# Mutating a minibinder against the hydrogenase maturation factor HypA

The target is HypA from Eubacteriales: MHELGLVCQVVKTVDEVMAENNLTELDEIVLQVGEMSDVVPKFLEEAWQATAPTTEYPDAKMTVEVMPALAKCLDCGYEGHVKTFVPDCPICSSGNLKIVSGKQFDIKEIVAK

The starting design is a 75-residue minibinder: QLARLLGKHLLILRIEDKDGRVRLRLFPPDRNRDPPEYIEEVAEEIKRTNPELYEEFAELAREAVAEIERRRAAQ

Computed backbone of the complex, before any changes:
């Protein structure tokens, strides 16, 4: 599954960060996931629940922050929210957009000891 | 406490609670922004969320921006 593979990558990154910072107990992972991404937050959370018991951090929580789809219209200068699928400018209907937010898949924060 | 630059992340901030719990705030590189501009935006976020760290970070940010500008001038 797409989300399961992403969780495995997240765990790999968390393992590296924990080791580099001499941390051993993970409490929480906070992800930022853009609403224009292929990632479904509910499926990602389910993939975490299935994966967590196989990790060094079976009790850790995964929190997903959904980031809005934001763009700048290069034709009329609109800046703001756009549709998540096949977006165009809500003011002038142009497809000439610079996407500023909505495609993220990043670890924002971990909480550990 | 203070962050350092890592190859995978522009910045990682280590914030320790009195209980020994650590929050690591991770800032990935932003390919859509000029690095000096992005560093300034991170500094402003730190000023809002962790003002006690702002002065130390602002000093490091100025040094990082100055180094980037020196390398660009040398190219």
């Amino acid at each position: 599954m797409h989300e399961l593979g992403l969780v495995c990558q997240v765990v790999k990154t968390v393992d590296e960060v924990m080791a580099e910072n001499n941390l051993t107990e993970l409490d929480e992972i906070v992800l930022q996931v853009g609403e224009m991404s292929d990632v479904v937050p509910k499926f990602l959370e389910e993939a975490w629940q299935a994966t967590a018991p196989t990790t060094e951090y079976p009790d850790a929580k995964m929190t997903v922050e959904v980031m809005p789809a934001l763009a700048k219209c290069l034709d009329c200068g609109y800046e703001g929210h756009v549709k998540t699928f096949v977006p165009d400018c809500p003011i002038c209907s142009s497809g000439n957009l610079k996407i500023v937010s909505g495609k993220q898949f990043d670890i924002k924060e971990i909480v550990a000891k | 406490q203070l962050a350092r630059l890592l190859g995978k992340h522009l910045l990682i901030l280590r914030i320790e609670d009195k209980d020994g719990r650590v929050r690591l705030r991770l800032f990935p590189p932003d390919r859509n922004r000029d690095p000096p501009e992005y560093i300034e935006e991170v500094a402003e976020e730190i000023k809002r969320t962790n003002p006690e760290l702002y002065e130390e970070f602002a000093e490091l940010a100025r040094e990082a921006v100055a180094e980037i500008e020196r390398r660009r001038a040398a190219q």

The site centers on a target strand running from Asp106 to Lys113, flanked by a helix that carries Val17 and Asn21. The binder's second strand pairs with it, its Val22, Leu24 and Leu26 forming backbone hydrogen bonds with target Ala112, Ile110 and Lys108, respectively. Side chains alternate along a strand, so these residues face the target's helix side, while binder Arg21, Arg23 and Arg25 point the other way, toward acidic target residues.

All structures and outcomes here are computed, and no experiment supports the statements about binding. Each round mutates the binder and compares it with the reference, the best design so far.

## The paired strand and its surroundings

Round 1 makes L26A. Binder Leu26 packs against target Ile107 while its backbone pairs with target Lys108. The mutation is predicted to be deleterious, and no reliable complex emerges. Alanine can make the same backbone hydrogen bond, so the likely loss is the leucine's hydrophobic bulk against Ile107.

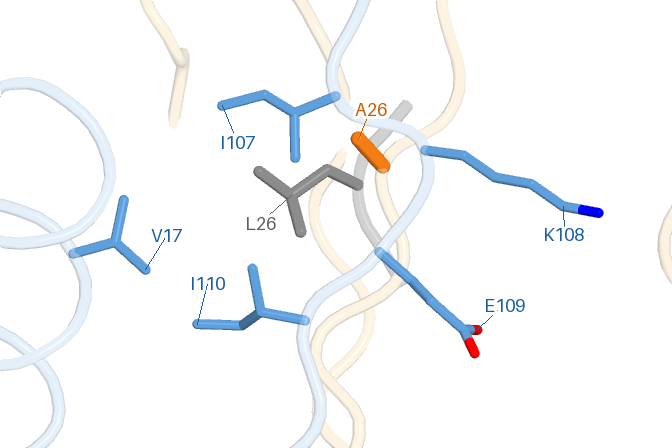
L26A beside target Ile107, Lys108 and Ile110, with the old side chain in gray, the new one in orange and target residues in blue. In every panel, a dashed line is a polar contact in that particular model; the text follows the consensus of the predictions, so the two can differ.

Round 2 combines R23K and N32S. Binder Arg23 forms a salt bridge with target Glu109 and rests on target Val111, while the loop residue Asn32 has no lasting contact. The pair is predicted to be neutral and is not kept. Lys23 preserves the salt bridge and packs on Glu109 instead of Val111, and Ser32 stays free. The two positive side chains appear roughly interchangeable here.

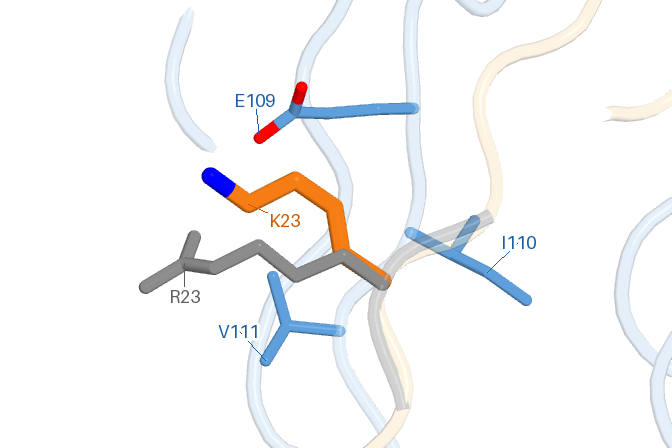
R23K with target Glu109, Ile110 and Val111.

Round 3 tests G20I at the start of the binder's second strand, where the glycine only grazes target Ala112 and Lys113. The change is predicted to be deleterious, leaving the binder without a dependable placement. Such faint contacts do not explain this. Glycine may allow a backbone shape that is difficult for branched isoleucine.

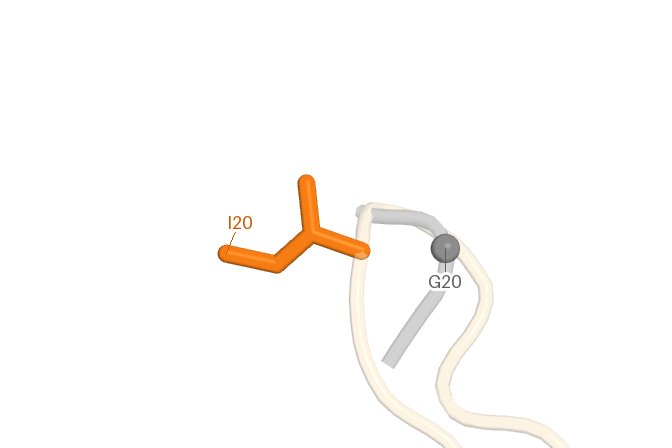
G20I, with no target residue near enough to be drawn.

In round 4, R21H and R25Q replace binder arginines that form salt bridges with target Asp27 and Glu109, respectively. Together they are predicted to be deleterious, and the pose becomes uncertain. Shorter, largely uncharged replacements may give up both attraction and packing, though the effect cannot be assigned to either alone.

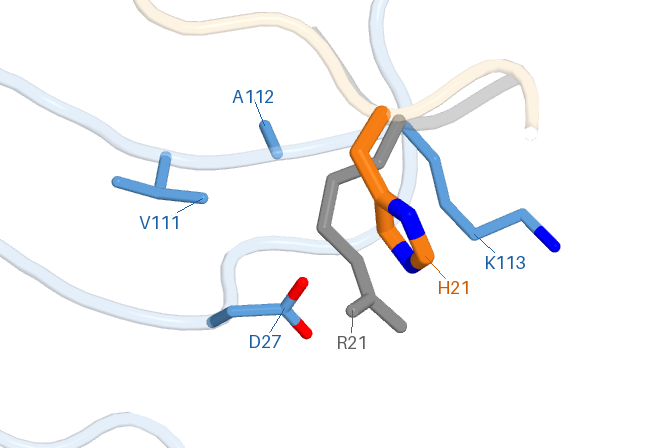
R21H near target Asp27, Val111 and Lys113.

Round 5 pairs R25G with L26E, changing the binder's contacts with target Glu109 and Ile107. The combination is predicted to be deleterious, with no trustworthy pose. Either mutation could be responsible: glycine tends to destabilize a strand, and glutamate brings a charge to a hydrophobic surface.

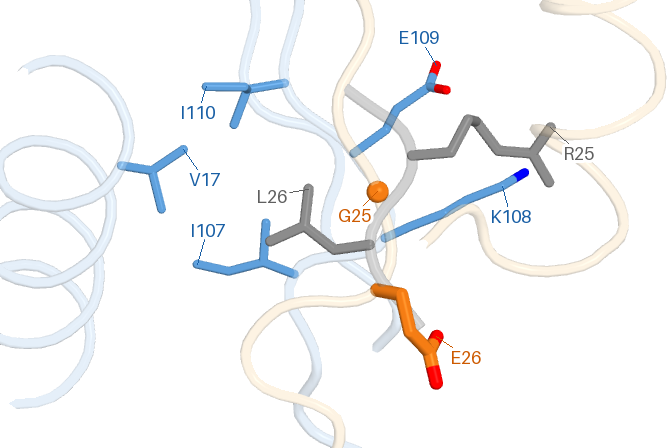
R25G and L26E opposite target Ile107, Lys108, Glu109 and Ile110.

## The side facing the target helix

Round 6 introduces L24F. Binder Leu24 lies against target Asn21, Leu23 and Ile110. The larger residue is predicted to be neutral, so leucine stays. Phe24 retains those contacts and the backbone pairing and also reaches target Val17, while binder Arg14 shifts its hydrogen bond from the backbone of target Asn21 to the side chain. There seems to be room for a ring, but little reward for it.

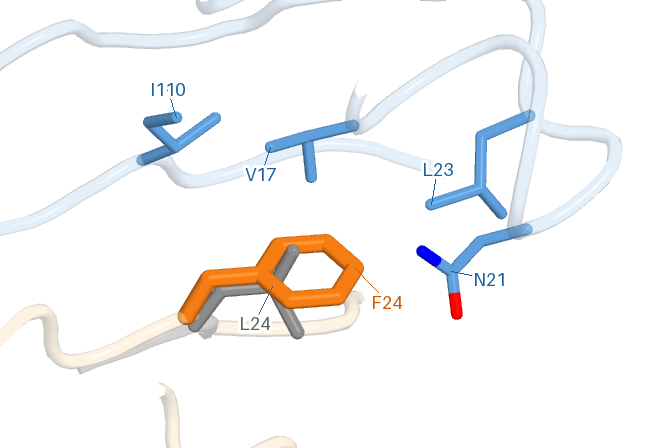
L24F among target Val17, Asn21, Leu23 and Ile110.

Round 7 brings K8Y, R14I, L26K and N32L. In the reference, Lys8 forms a salt bridge with target Glu16, Arg14 hydrogen bonds to the backbone of target Asn21, Leu26 covers target Ile107, and Asn32 is free. This set is predicted to be deleterious and yields no convincing complex. Given round 1, a charged lysine at position 26 is a plausible cause, although the other mutations may contribute.

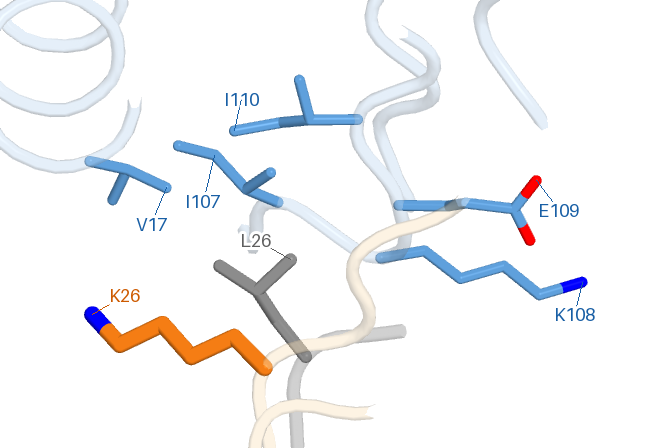
L26K beside target Val17, Ile107 and Ile110.

Round 8 changes only binder Lys8, the loop partner of target Glu16, through K8H. The result is predicted to be neutral, and the reference stands. His8 makes no steady contact, which suggests that the salt bridge contributes little. Exposed charge pairs often do, because water solvates both partners well.

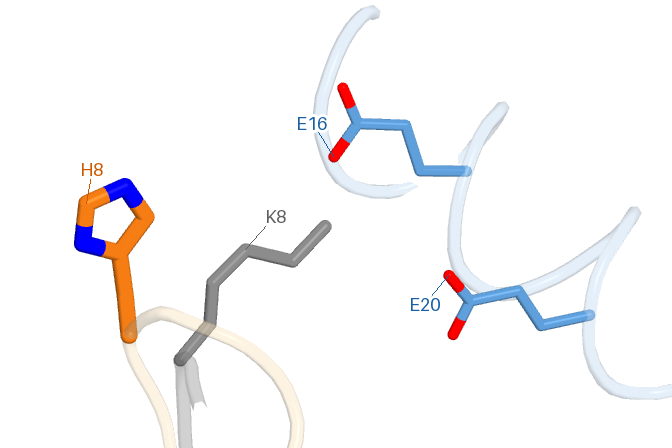
K8H near target Glu16 and Glu20.

## Around target Glu109 and Val111

Round 9 applies V22I, R23H, R25F and E37A. Binder Val22 packs against target Leu23, Arg23 and Arg25 both form salt bridges with target Glu109, and the helix residue Glu37 has no regular partner. The combination is predicted to be strongly beneficial and becomes the reference.

Ile22 keeps the valine's contacts. His23 hydrogen bonds to target Glu109 and still lies on target Val111, Phe25 packs against Glu109, and Ala37 remains free. Elsewhere, binder Leu26 takes over packing on target Ile110 from Leu24, and binder Glu45 gains a salt bridge with target Lys108, despite coming close to the like-charged target Glu65. Isoleucine and phenylalanine both suit strands, and a ring can cover the nonpolar stem of a glutamate, so improved packing may outweigh the lost arginine salt bridges. No single mutation can be given the credit.

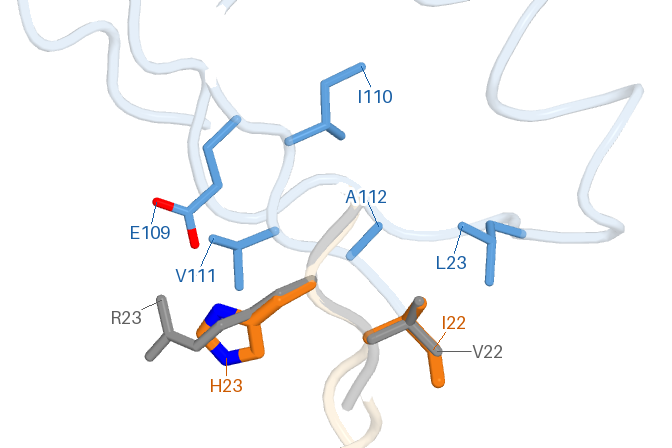
V22I and R23H with target Leu23, Glu109, Val111 and Ala112.

Round 10 makes L5Y, G20A, L26T and E45D. Binder Leu5 has no stable contact, Gly20 brushes target Lys113, Leu26 packs on target Ile107 and Ile110, and Glu45 pairs with target Lys108. The variant is predicted to be strongly deleterious and cannot be placed with confidence. It alters positions 20 and 26, each already sensitive on its own, and the shorter aspartate may also fall short of Lys108.

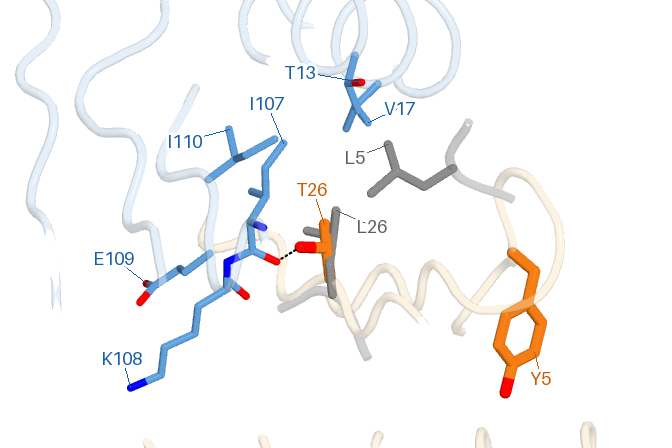
L26T and L5Y with target Thr13, Val17, Ile107 and Ile110.

## The binder's first strand and nearby positions

Round 11 tries I12M, where binder Ile12 just reaches target Val17. The swap is predicted to be neutral and is set aside. Met12 packs more fully on Val17, but binder Leu26 loses its contact with target Ile110, so the gain and loss may cancel.

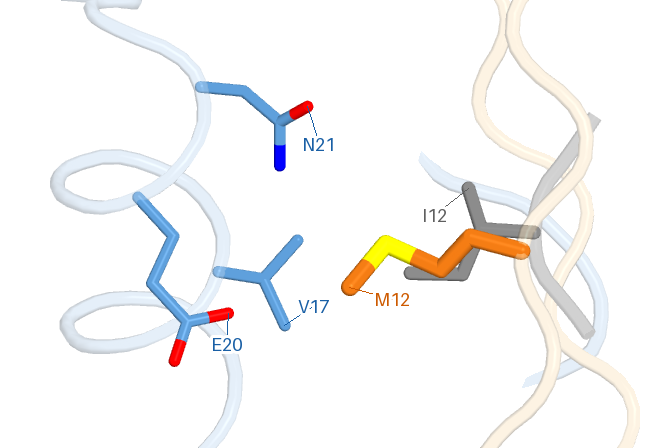
I12M facing target Val17, Glu20 and Asn21.

Round 12 groups L5F, R21Y, F25Y and R31L. Binder Leu5 is free, Arg21 now rests on target Val111, Phe25 lies on target Glu109, and Arg31 packs and forms a salt bridge with target Asp106. These mutations are predicted to be strongly deleterious, and no credible pose remains. Leucine cannot replace the charge pairing with Asp106, which is one possible reason among several.

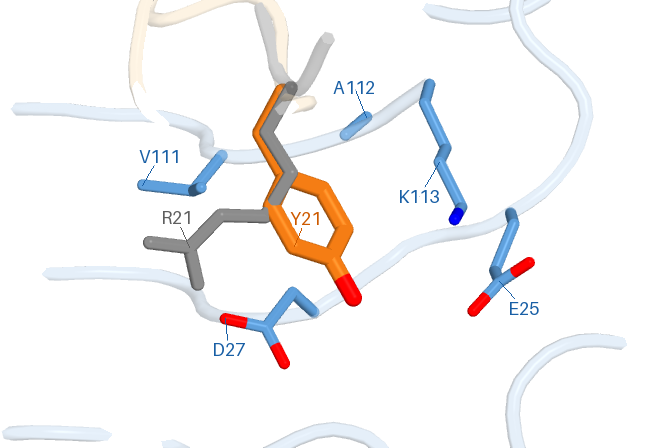
R21Y near target Glu25, Asp27, Val111 and Lys113.

Round 13 tests R14M on the binder arginine that hydrogen bonds to the backbone of target Asn21. It is predicted to be neutral, so Arg14 remains. Met14 packs against Asn21, while binder Leu24 trades its contact with Asn21 for one with target Ile110. A long nonpolar side chain can apparently stand in for the hydrogen bond.

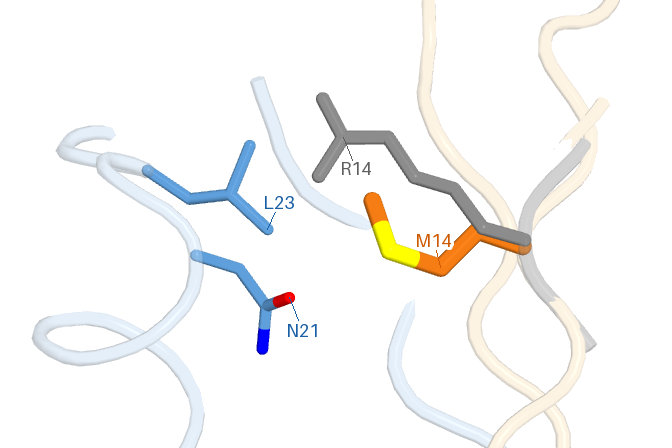
R14M beside target Asn21 and Leu23.

## The binder's loops and the acidic patch at target Asp106

Round 14 combines N32G and E40R. Binder Asn32 makes only glancing contact with target Ile99, and Glu40, in the binder's first helix, has no steady target contact. The pair is predicted to be beneficial and is carried forward. Gly32 merely skims target Lys98 and Arg40 stays free, so direct contacts do not account for the gain. An easier loop conformation or a change in overall charge might.

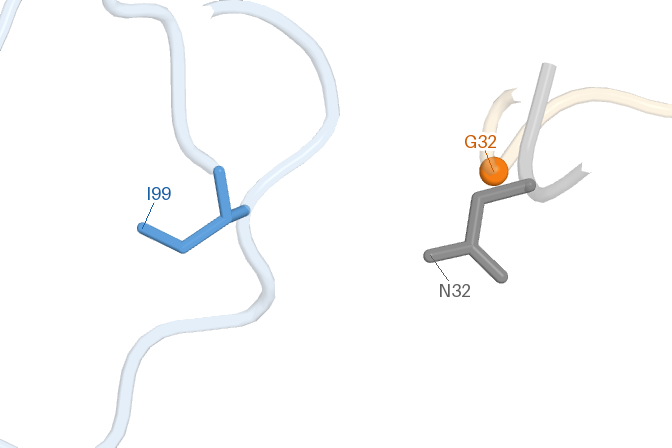
N32G near target Ile99.

Round 15 makes R4S near the binder's N terminus, where Arg4 has no consistent contact with the target. This mutation is predicted to be beneficial, and the variant becomes the reference. Ser4 has no such contact either, but binder Arg33 now packs on target Gln104 and forms a salt bridge with target Asp106. The benefit is probably indirect, and the contacts do not reveal how position 4 influences that loop.

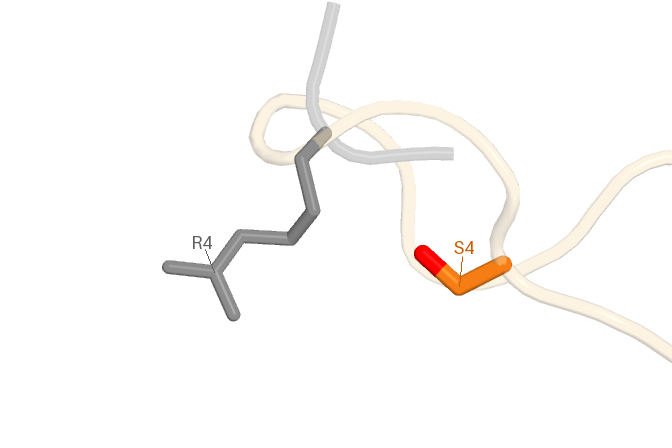
R4S, with the old binder overlaid on the new pose and no target residue close enough to be drawn.

Round 16 introduces K8L, R21Y, R31K and R33Y. Binder Lys8 is by now unpaired, and Arg21 lies on target Val111. Arg31 and Arg33 both form salt bridges with target Asp106, with Arg33 also contacting target Gln32 and Gln104. The set is predicted to be deleterious. Leu8 stays free, Tyr21 spreads over target Asp27 and Val111 through Lys113, and Lys31 keeps its salt bridge. However, Tyr33 holds none of the arginine's contacts, and binder Pro28 leaves Asp106. The loosened loop likely costs more than Tyr21 adds.

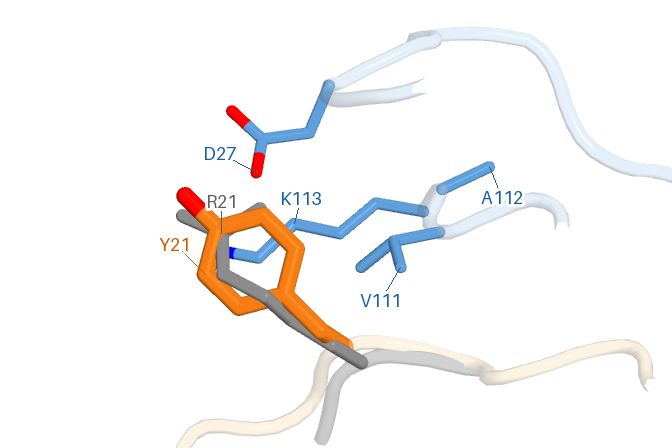
R21Y against target Asp27, Val111, Ala112 and Lys113.

## Across the sheet and its edges

Round 17 pairs I12F with H23N. In this reference, binder Ile12 packs on target Val17, and His23 hydrogen bonds to target Glu109 while covering target Val111. The pair is predicted to be strongly deleterious, with no well-defined complex. A rigid ring may crowd a spot that accepts flexible methionine, or asparagine may be too short to serve both partners of His23.

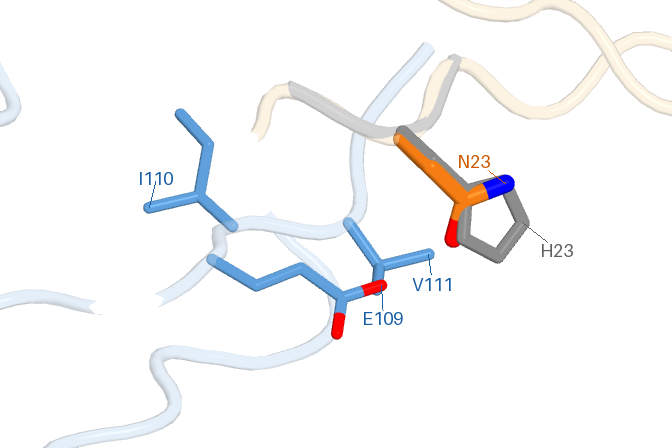
H23N opposite target Glu109, Ile110 and Val111.

Round 18 makes L6K, H9V, Y38L and E45W. Binder Leu6 grazes target Glu20, and His9 grazes target Thr13 and Ile107. Tyr38 hydrogen bonds to target Gln32, while Glu45 sits between target Lys108 and Glu65. The net effect is predicted to be neutral, and the reference is unchanged. Lys6, Val9 and Leu38 make no lasting contacts, whereas Trp45 packs on target Lys108 and Glu109. That packing, with relief of the repulsion from Glu65, may offset the lost polar contacts.

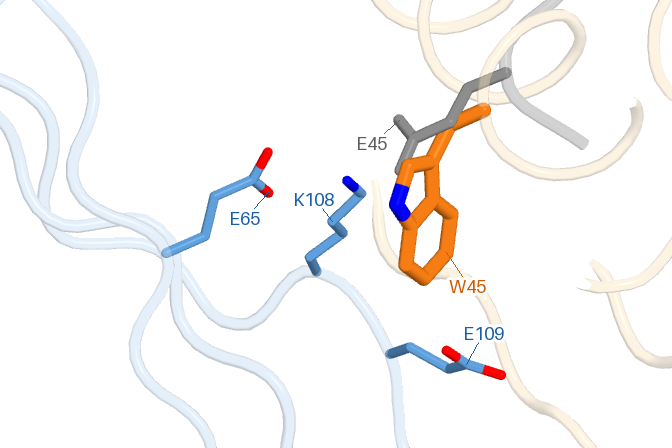
E45W with target Glu65, Lys108 and Glu109.

Round 19 applies R14Q, R21M, L26F and R33W. Binder Arg14 hydrogen bonds to target Asn21, Arg21 rests on target Val111, Leu26 covers target Ile107 and Ile110, and Arg33 engages target Gln32, Gln104 and Asp106. The combination is predicted to be strongly deleterious. Met21 extends its contacts, and Phe26 spreads to target Val17, Lys108 and Glu109. Yet Gln14 scarcely reaches Asn21, Trp33 has no steady partner, binder Pro28 leaves Asp106, and binder Leu24 exchanges target Asn21 and Leu23 for Ile110. The ring at position 26 may displace its neighbors, while the loop comes loose as in round 16.

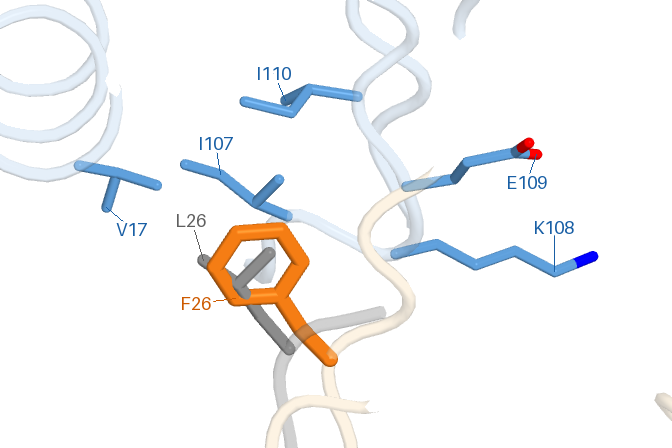
L26F against target Val17, Ile107, Glu109 and Ile110.

## What the predictions favor against HypA

The best design is the reference from round 15: QLASLLGKHLLILRIEDKDGRIHLFLFPPDRGRDPPAYIREVAEEIKRTNPELYEEFAELAREAVAEIERRRAAQ

It carries R4S, V22I, R23H, R25F, N32G, E37A and E40R. Its modelled interface is confident and is predicted to be much better than that of the starting design.

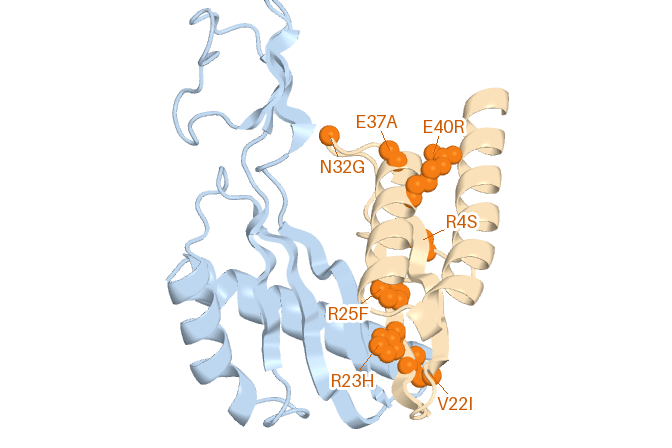
The final complex, with the target in pale blue, the binder in pale orange and side chains that differ from the start as orange spheres.

The predictions favor a binder strand paired through positions 22, 24 and 26 with target Ala112, Ile110 and Lys108, with hydrophobic side chains at each. Leucine is the best-supported choice at 26, over target Ile107 and Ile110: alanine alone is predicted to be deleterious, as is every combination that replaces it. Position 24 accepts leucine or phenylalanine. Nearby, binder position 12 takes isoleucine or methionine against target Val17, and 14 takes arginine or methionine against target Asn21.

On the other face, the favored arrangement places His23 and Phe25 against target Glu109, with His23 and Arg21 on target Val111. His23 and Phe25 arrive together with Ile22 and Ala37, so their separate contributions are unknown. Beyond the strand, the models favor positive side chains at binder positions 31 and 33 near target Asp106, especially Arg33. The polar contacts of binder Lys8, Tyr38 and Glu45 look more negotiable.

The predictions argue against shrinking or charging binder position 26, replacing Gly20, and trading Arg33 for an aromatic residue. Bulk that only adds contacts brings no predicted gain in these rounds, whereas changes with little direct contact can help.